# Fitting a nanobody to a cyanobacterial DUF4911 protein

A site built from β-strands and short loops poses a mixed chemical problem. Nonpolar side chains need a close-fitting cover, while charged side chains and backbone groups need partners that repay the loss of water. Here the target is a DUF4911 domain-containing protein from Cyanophyceae, and the binder is a 126-residue nanobody. All structures and binding outcomes below are computed, and none is measured.

Target sequence: MAFWIKLTFDRALYIIDLDRIAAFYQTSTGRVAFSLSDESITIVVNQQKDPDTYRMILNYIEQTTGHRLEE

Starting nanobody: EVQLVESGGGLVQPGGSLRLSCAASGRTSSLYAMAWFRQAPGQEREFVAGIELSDDGTLYADSVRGRFTNSRDNSKNTLYLQMNSLRAEDTAVYYCAALGSSEINIIFSRRMMQYWGQGTLVTVSS

In silico complex, binder last:
Amino acid sequence: MAFWIKLTFDRALYIIDLDRIAAFYQTSTGRVAFSLSDESITIVVNQQKDPDTYRMILNYIEQTTGHRLEE
Amino acid sequence: EVQLVESGGGLVQPGGSLRLSCAASGRTSSLYAMAWFRQAPGQEREFVAGIELSDDGTLYADSVRGRFTNSRDNSKNTLYLQMNSLRAEDTAVYYCAALGSSEINIIFSRRMMQYWGQGTLVTVSS
Repeated sequence: MAFWIKLTFDRALYIIDLDRIAAFYQTSTGRVAFSLSDESITIVVNQQKDPDTYRMILNYIEQTTGHRLEE
Repeated sequence: EVQLVESGGGLVQPGGSLRLSCAASGRTSSLYAMAWFRQAPGQEREFVAGIELSDDGTLYADSVRGRFTNSRDNSKNTLYLQMNSLRAEDTAVYYCAALGSSEINIIFSRRMMQYWGQGTLVTVSS
């Protein structure tokens, strides 16, 4: 089953399937990031400004891998 | 608004190094992120490296991770891209880009970046 999240940027809505993300990684300062399929779009999620999306991604990673990333 | 001017491109042999500069001027206090994109002939612009201006957090495309480094000077108005271990596939016009909208999350994409420089050519050829 796909795992869809919504992400709003500049008043536009993006609906993203986390099951299609090849990798999640962190910036040099620890924020969670991921790229869409051709790396033409890279998204950085700010825990302080968008804690709900951040938690959804961390929970997804824990649910699928058994590991929980910490900030 | 914001003006971005790239410099530092040139011809270099494989394995060599170059440092690109992007000087930002205008309403730079409104910027949240800056990035480098590149465009090879016949290809679309692709993301290379980004930096969040709030905390200087950096990220890189897989193809350049470990070889390229983003940094800023003390004035915070100039972004550098140190390119090491250059390869023929790094040949492209390199563009500086910036994002100045009030965003909760940052999206590095060609279509979402608001400001662009004119580009500087990097040629890696033996």

Numbering runs sequentially along each chain, without an antibody scheme. Mutations are always in the binder, and each variant is compared with the reference, the best design so far. The first reference is the starting nanobody, which the model cannot place reliably on the target.

## S to Y at position 101, E to L at position 103

Both residues lie in CDR3 and have no defined contacts. For this pair of mutations, predicted binding is lower. The added hydrophobic surface yields no settled complex, so there are no contacts to explain the loss.

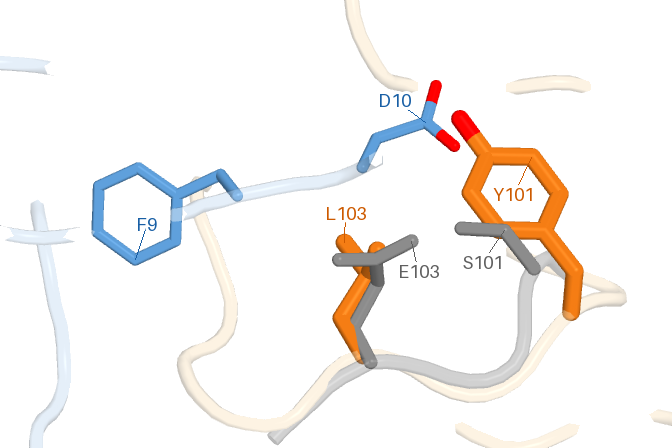
The mutations at 101 and 103 near target F9 and D10, with old side chains gray, new ones orange and target residues blue. The close-ups each come from a single predicted structure, whose polar contacts are dashed; the description keeps to bonds found in a majority of the models.

## E to D at position 103

This mutation shortens E103, which has no known partner, and keeps its charge. It would seem to leave predicted affinity about where it was. The pose remains uncertain, and the reference stands.

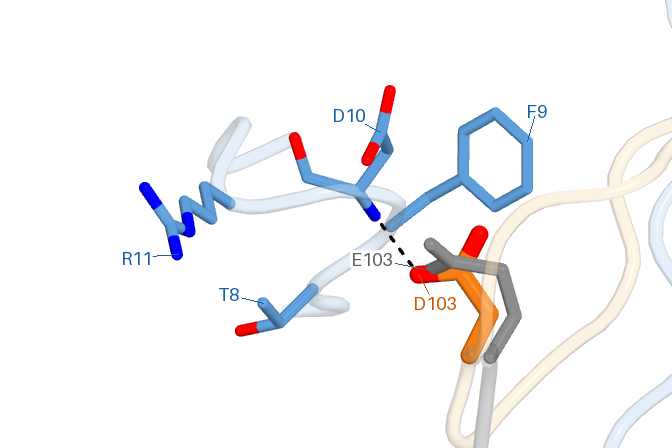
E to D at position 103, with target T8, F9, D10 and R11.

## D to F at position 55

An aromatic ring replaces a CDR2 carboxylate whose contacts are undefined. With this mutation applied, modelled binding is reduced. The nanobody still has no dependable placement, which leaves the cause open.

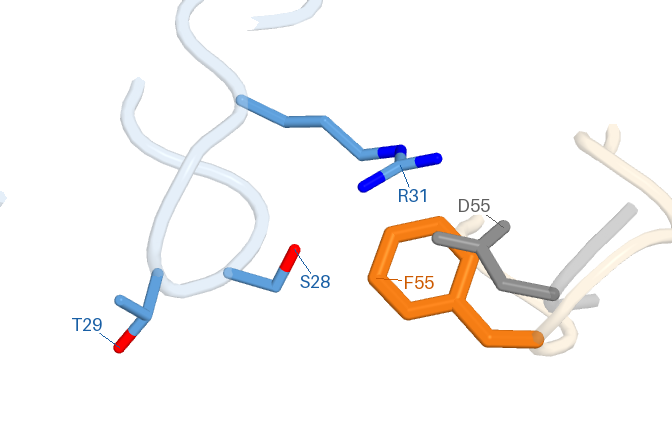
D to F at position 55, with target S28, T29 and R31.

## T to Y at position 58, E to F at position 103, F to V at position 108

T58 in CDR2 and E103 and F108 in CDR3 have no assignable partners. This variant is expected to bind more weakly than the reference. No clear pose emerges, and the three effects cannot be separated.

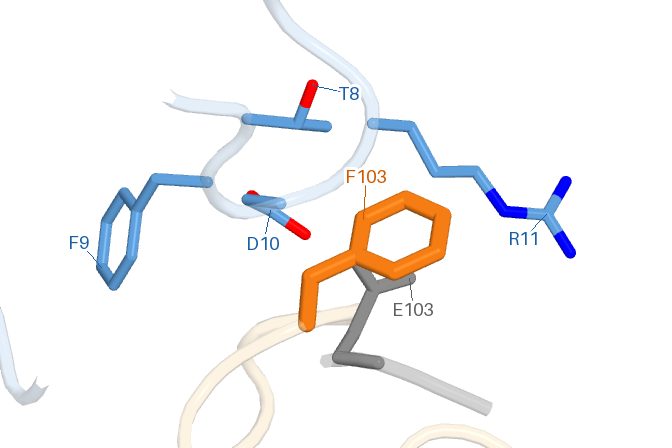
E to F at position 103, with target T8, F9, D10 and R11.

## D to E at position 55, N to R at position 105

A CDR2 acid lengthens and CDR3 gains a positive charge, both at positions without established contacts. For this variant, computed binding is lower. The complex again stays unresolved and offers no explanation.

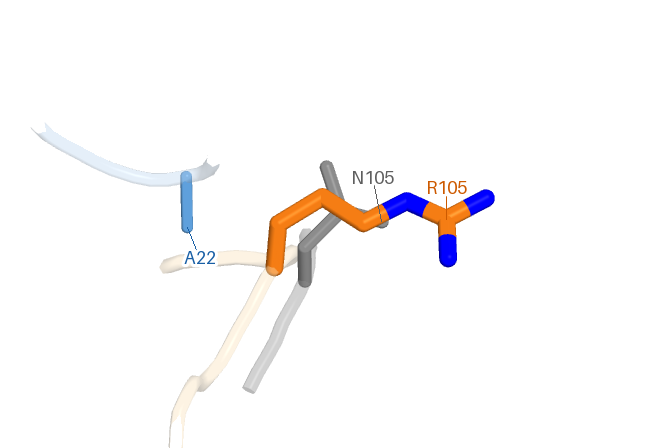
An overlay showing N to R at position 105, with target A22.

## E to S at position 103, M to E at position 112

CDR3 gives up one acid and gains another, and neither old residue has a defined partner. The exchange appears to leave predicted affinity higher, and the variant becomes the reference.

A credible pose now appears. S103 and E112 both lie against target F9, and E112 accepts a hydrogen bond from target Y14. The carboxylate may be better placed at 112, although either mutation could account for the gain.

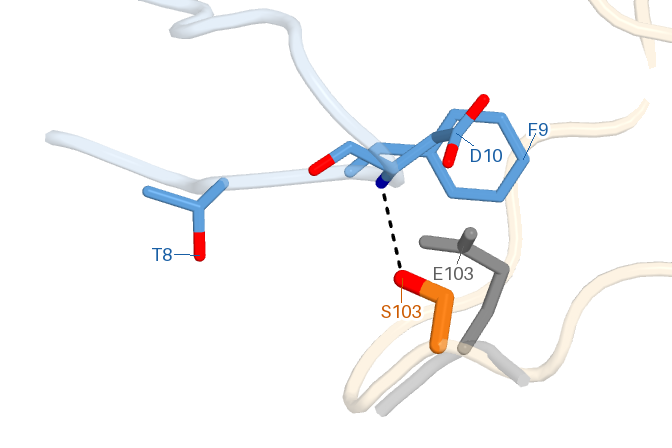
E to S at position 103, with target T8, F9 and D10.

## E to D at position 52

E52 in CDR2 rests against target R31 and forms salt bridges with it and with target K49. With the shorter acid in place, predicted binding is greatly enhanced, and the mutation is kept.

D52 bridges only to R31, but binder S54 now hydrogen-bonds to that arginine too. Binder D55 settles against it and bonds to target T29, while some contacts elsewhere, including two from the framework, disappear. Removing one methylene probably lets CDR2 close around R31, an arrangement worth more than the lost salt bridge.

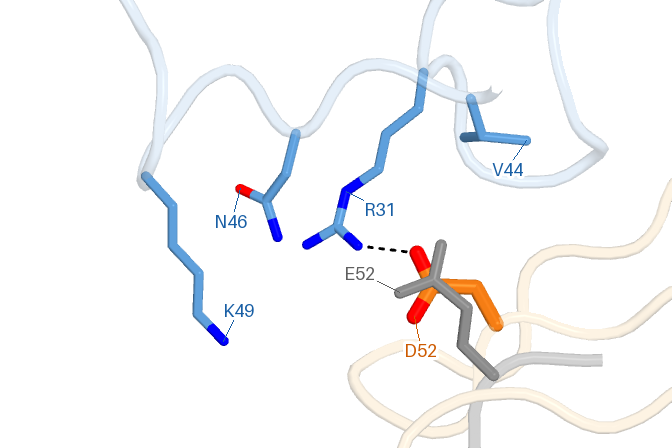
E to D at position 52, with target R31, V44, N46 and K49.

## G to L at position 57, I to G at position 104, R to H at position 111

G57 in CDR2 only grazes target T27, S28 and T29. In CDR3, I104 lies against target K49 and D50, and R111 has no persistent partner. The variant is expected to bind more strongly and becomes the reference.

L57 covers target T27 and R31, whereas G104 and H111 make only glancing contacts. Binder L59 and I106 gain packing against target A33 and V44, though binder T58 loses its hydrogen bonds to target S28. Better nonpolar coverage of the strands is a plausible cause, but no mutation is isolated.

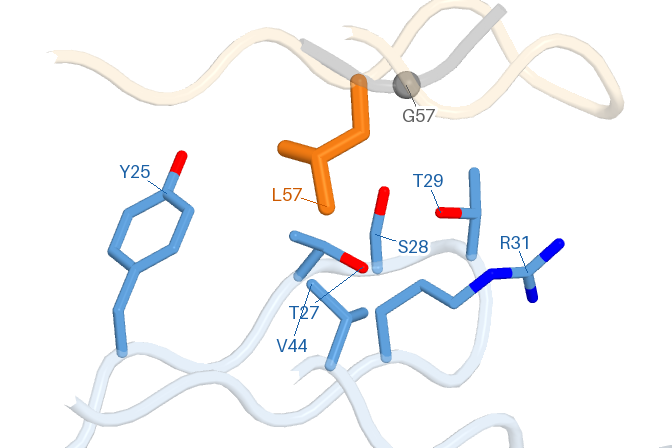
G to L at position 57, with target Y25, T27, R31 and V44.

## G to I at position 104, I to L at position 107

G104 skims target N46 and K49, while I107, also in CDR3, nestles among target F9, Y14, I41 and I43. For this pair, predicted binding is much lower.

I104 returns to target K49 and D50, and L107 keeps all four neighbours, so the contacts do not explain the drop. Lost loop flexibility at 104 or a poorer shape at 107 could be responsible.

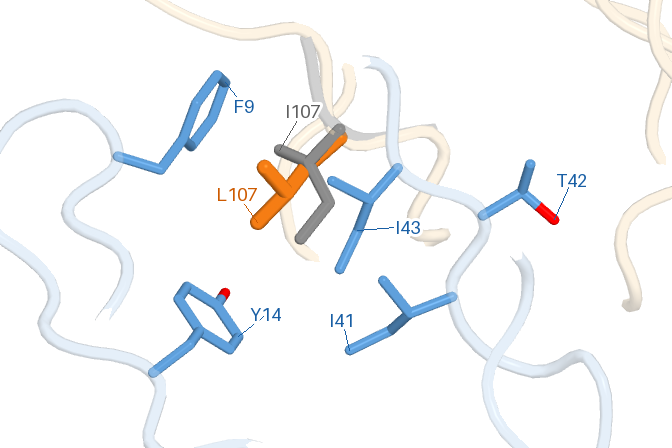
I to L at position 107, with target F9, Y14, I41 and I43.

## S to Q at position 54, L to N at position 59, F to W at position 108

S54 hydrogen-bonds to target R31, and L59 covers target Y25 and A33. F108 lies against target T42 and pairs with it backbone to backbone. These mutations would seem to leave computed affinity far lower.

W108 preserves both interactions, but Q54 loses the hydrogen bond, N59 hardly reaches the target, and binder E112 loses its bond to target Y14. Replacing a nonpolar cover with an amide at 59 may contribute, although the cost cannot be apportioned.

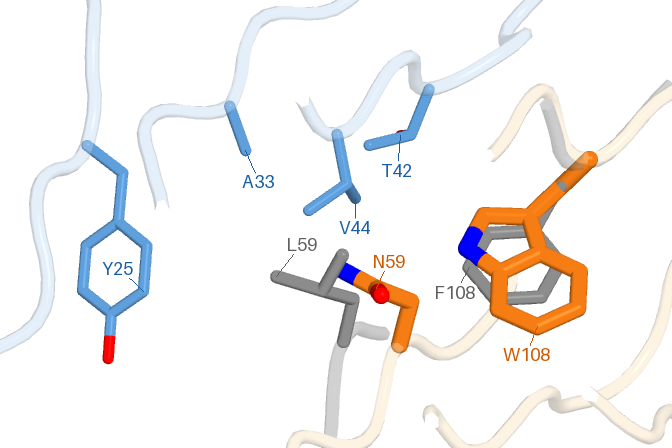
L to N at position 59 and F to W at position 108, with target Y25, A33, T42 and V44.

## S to T at position 102, I to V at position 106

In CDR3, S102 brushes target D10, and I106 meets target V44 through both side-chain packing and backbone hydrogen bonding. With both mutations applied, predicted binding is roughly maintained, and the reference is unchanged.

T102 has no lasting contact, while V106 keeps both interactions with V44. Valine is β-branched like isoleucine and probably supports the same strand pairing.

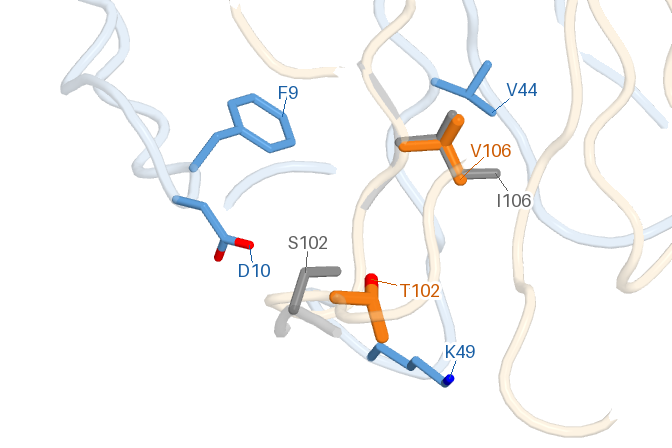
S to T at position 102 and I to V at position 106, with target F9, D10, V44 and K49.

## S to Y at position 54, S to Y at position 103

S54 hydrogen-bonds to target R31, and S103 sits at the fringe of target T8. The double tyrosine variant is predicted to bind more strongly and is carried forward.

Y54 has no regular partner, but Y103 takes over hydrogen bonding to R31, and the binder's framework residue F47 meets target T42. The long phenolic side chain seems to bring CDR3 to the arginine that CDR2 already holds, though neither tyrosine is tested alone.

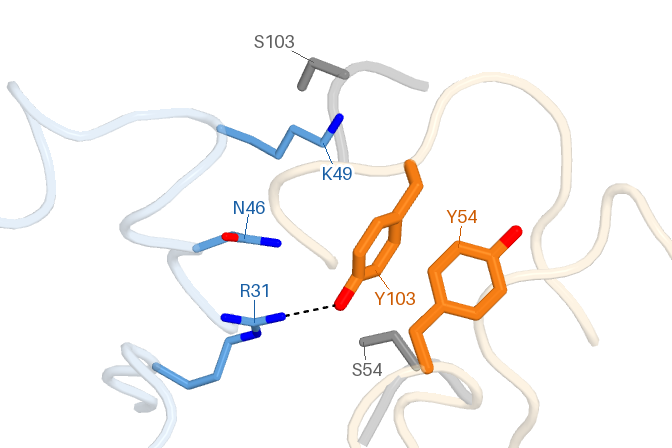
An overlay showing S to Y at positions 54 and 103, with target R31, N46 and K49.

## L to Y at position 57

L57 now lies across target T27, R31 and V44. For the tyrosine mutation, modelled binding is far lower.

Y57 keeps T27 but turns toward target Y25 and A33. Binder L59 loses A33, F47 loses target T42, and N105 shifts from target F9 to L7. The ring is probably too large for the leucine's space and displaces its neighbours.

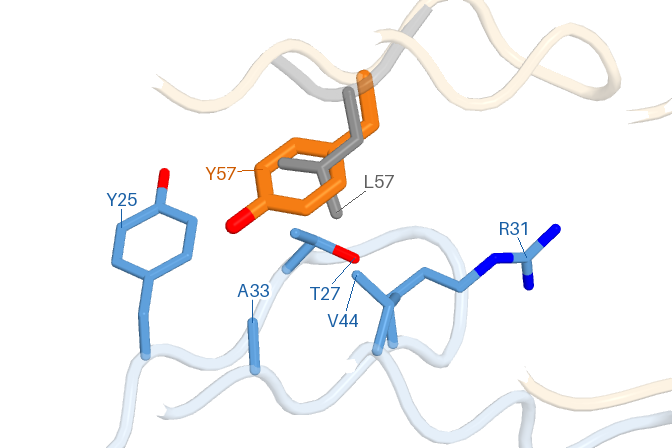
L to Y at position 57, with target Y25, T27, R31, A33 and V44.

## D to Q at position 55, Y to D at position 103

D55 hydrogen-bonds to target T29 and forms a salt bridge with target R31, to which Y103 also bonds. It would seem that these mutations leave predicted affinity much lower.

Q55 keeps the T29 bond and stays against R31, but a neutral amide cannot form a salt bridge. D103 lies by target K49 instead. The arginine thus loses two polar partners at once, which is the likely cost.

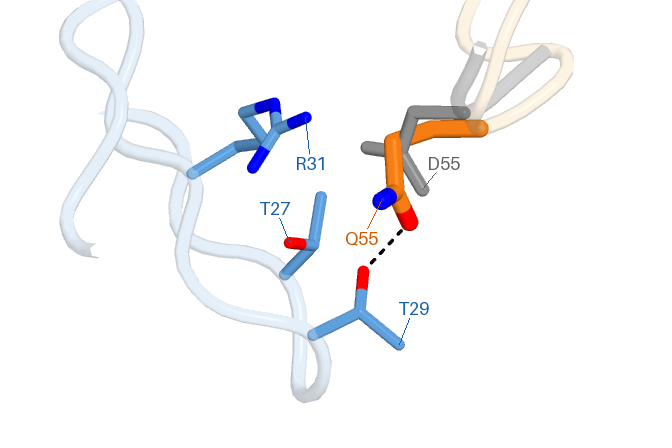
D to Q at position 55, with target T27, T29 and R31.

## D to F at position 52, I to V at position 106, S to L at position 109

D52 forms a salt bridge with target R31, I106 pairs with target V44, and S109 in CDR3 touches target I41. With these three mutations applied, expected binding is sharply reduced.

The model no longer finds a reliable pose. Because V106 is tolerated in an earlier variant, suspicion falls on the lost charge at 52 or the added bulk at 109.

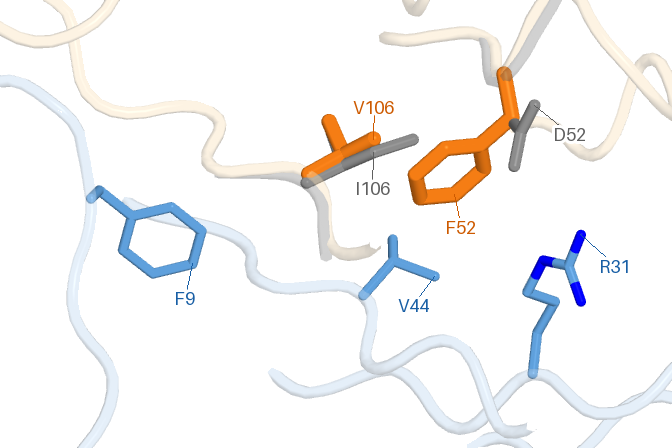
An overlay showing D to F at position 52 and I to V at position 106, with target F9, R31 and V44.

## L to S at position 57, G to D at position 104, I to L at position 107

L57 covers target T27, R31 and V44, G104 is just within reach of target N46 and K49, and I107 sits in its hydrophobic cluster. This variant is predicted to bind far more weakly than the reference.

S57 and D104 make only faint contacts, L107 loses target I41, and binder Y103 releases target R31. Packing appears to loosen in both loops, with no single mutation clearly responsible.

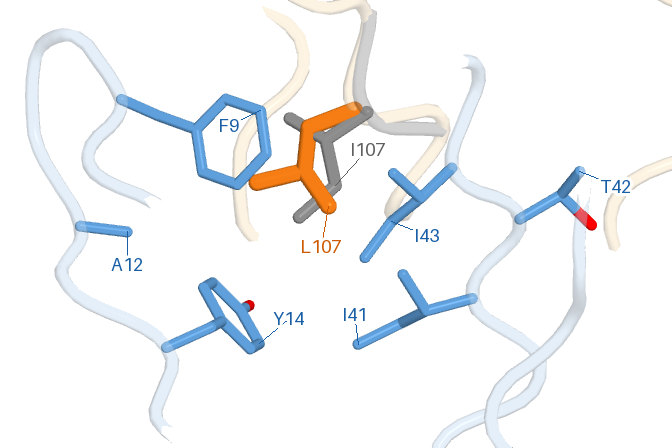
I to L at position 107, with target F9, Y14, I41 and I43.

## I to L at position 107

On its own, this mutation changes only the branching of the side chain that meets target F9, Y14, I41 and I43. For the leucine isomer, computed binding is much lower.

L107 loses I41, and binder E112 loses both its packing and its hydrogen bond with Y14. The cluster seems to select for isoleucine's shape, and β-branching may also steady the strand. This mutation could explain much of the loss in both earlier variants that contain it.

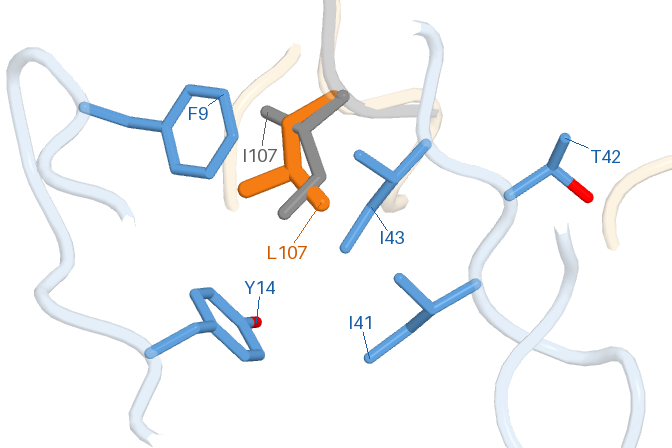
I to L at position 107, with target F9, Y14, I41, T42 and I43.

## F to P at position 108

F108 lies against target T42 and shares backbone hydrogen bonding with it. Proline would seem to leave predicted affinity far lower.

The complex loses its defined pose. Proline removes the aromatic ring, lacks a backbone NH and fits poorly in a strand, any of which could undo the pairing.

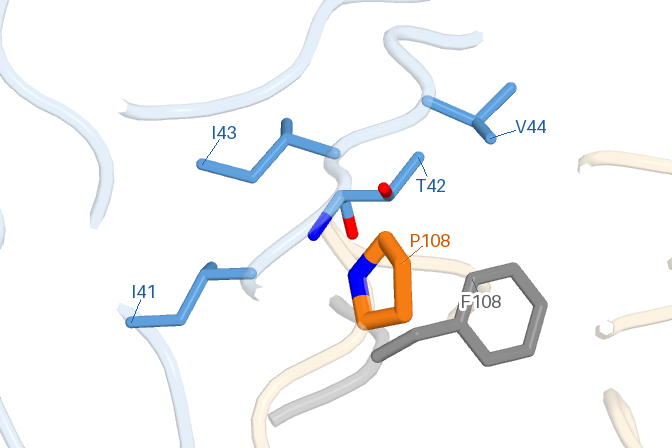
An overlay showing F to P at position 108, with target I41, T42, I43 and V44.

## F to G at position 108

This mutation strips away the ring that rests on target T42 but keeps the backbone NH. With glycine in place, modelled binding is greatly reduced.

Again no dependable pose remains, so the NH alone is insufficient. The position probably also needs a side chain that covers T42 and favors an extended backbone.

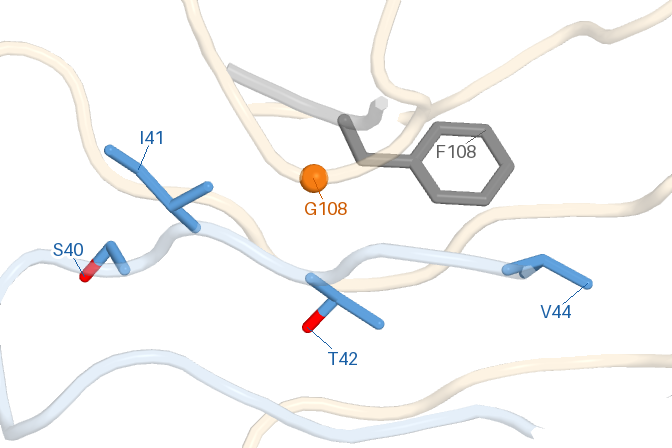
An overlay showing F to G at position 108, with target S40, I41, T42 and V44.

## What this target wants from a binder

The best design is the double tyrosine variant, which carries D52, Y54, L57, Y103, G104, H111 and E112 in place of the starting residues. It has a confidently modelled interface and is predicted to bind far better than the starting nanobody.

Final sequence: EVQLVESGGGLVQPGGSLRLSCAASGRTSSLYAMAWFRQAPGQEREFVAGIDLYDDLTLYADSVRGRFTNSRDNSKNTLYLQMNSLRAEDTAVYYCAALGSSYGNIIFSRHEMQYWGQGTLVTVSS

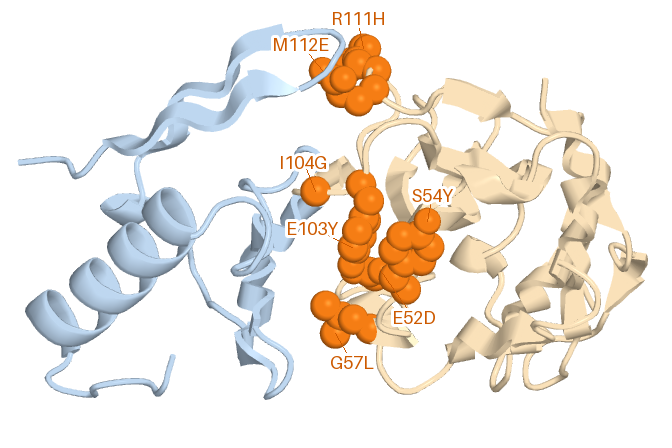
The final complex, with the target pale blue, the binder pale orange and side chains that differ from the start as orange spheres.

The predictions favor a CDR3 strand paired with target T42 and V44. It calls for a β-branched residue at 106, isoleucine at 107 against target F9, Y14, I41 and I43, and phenylalanine at 108. Polar groups secure its ends: binder N105 bonds to target D50 and the N46 backbone, E112 to target Y14 and the backbone from D10 to A12, and Q114 to target D10.

They also favor surrounding target R31 with short acids at 52 and 55 and a tyrosine hydroxyl from 103, while leucines at 57 and 59 cover the neighbouring strands. The clearest things to avoid are glutamate at 52, tyrosine at 57, leucine at 107, and proline or glycine at 108. Removing the acids around R31 also looks costly, though it is seen only alongside other mutations in the bound pose. In these models, the right charge or hydrophobicity serves best when the side chain's length and branching fit as well.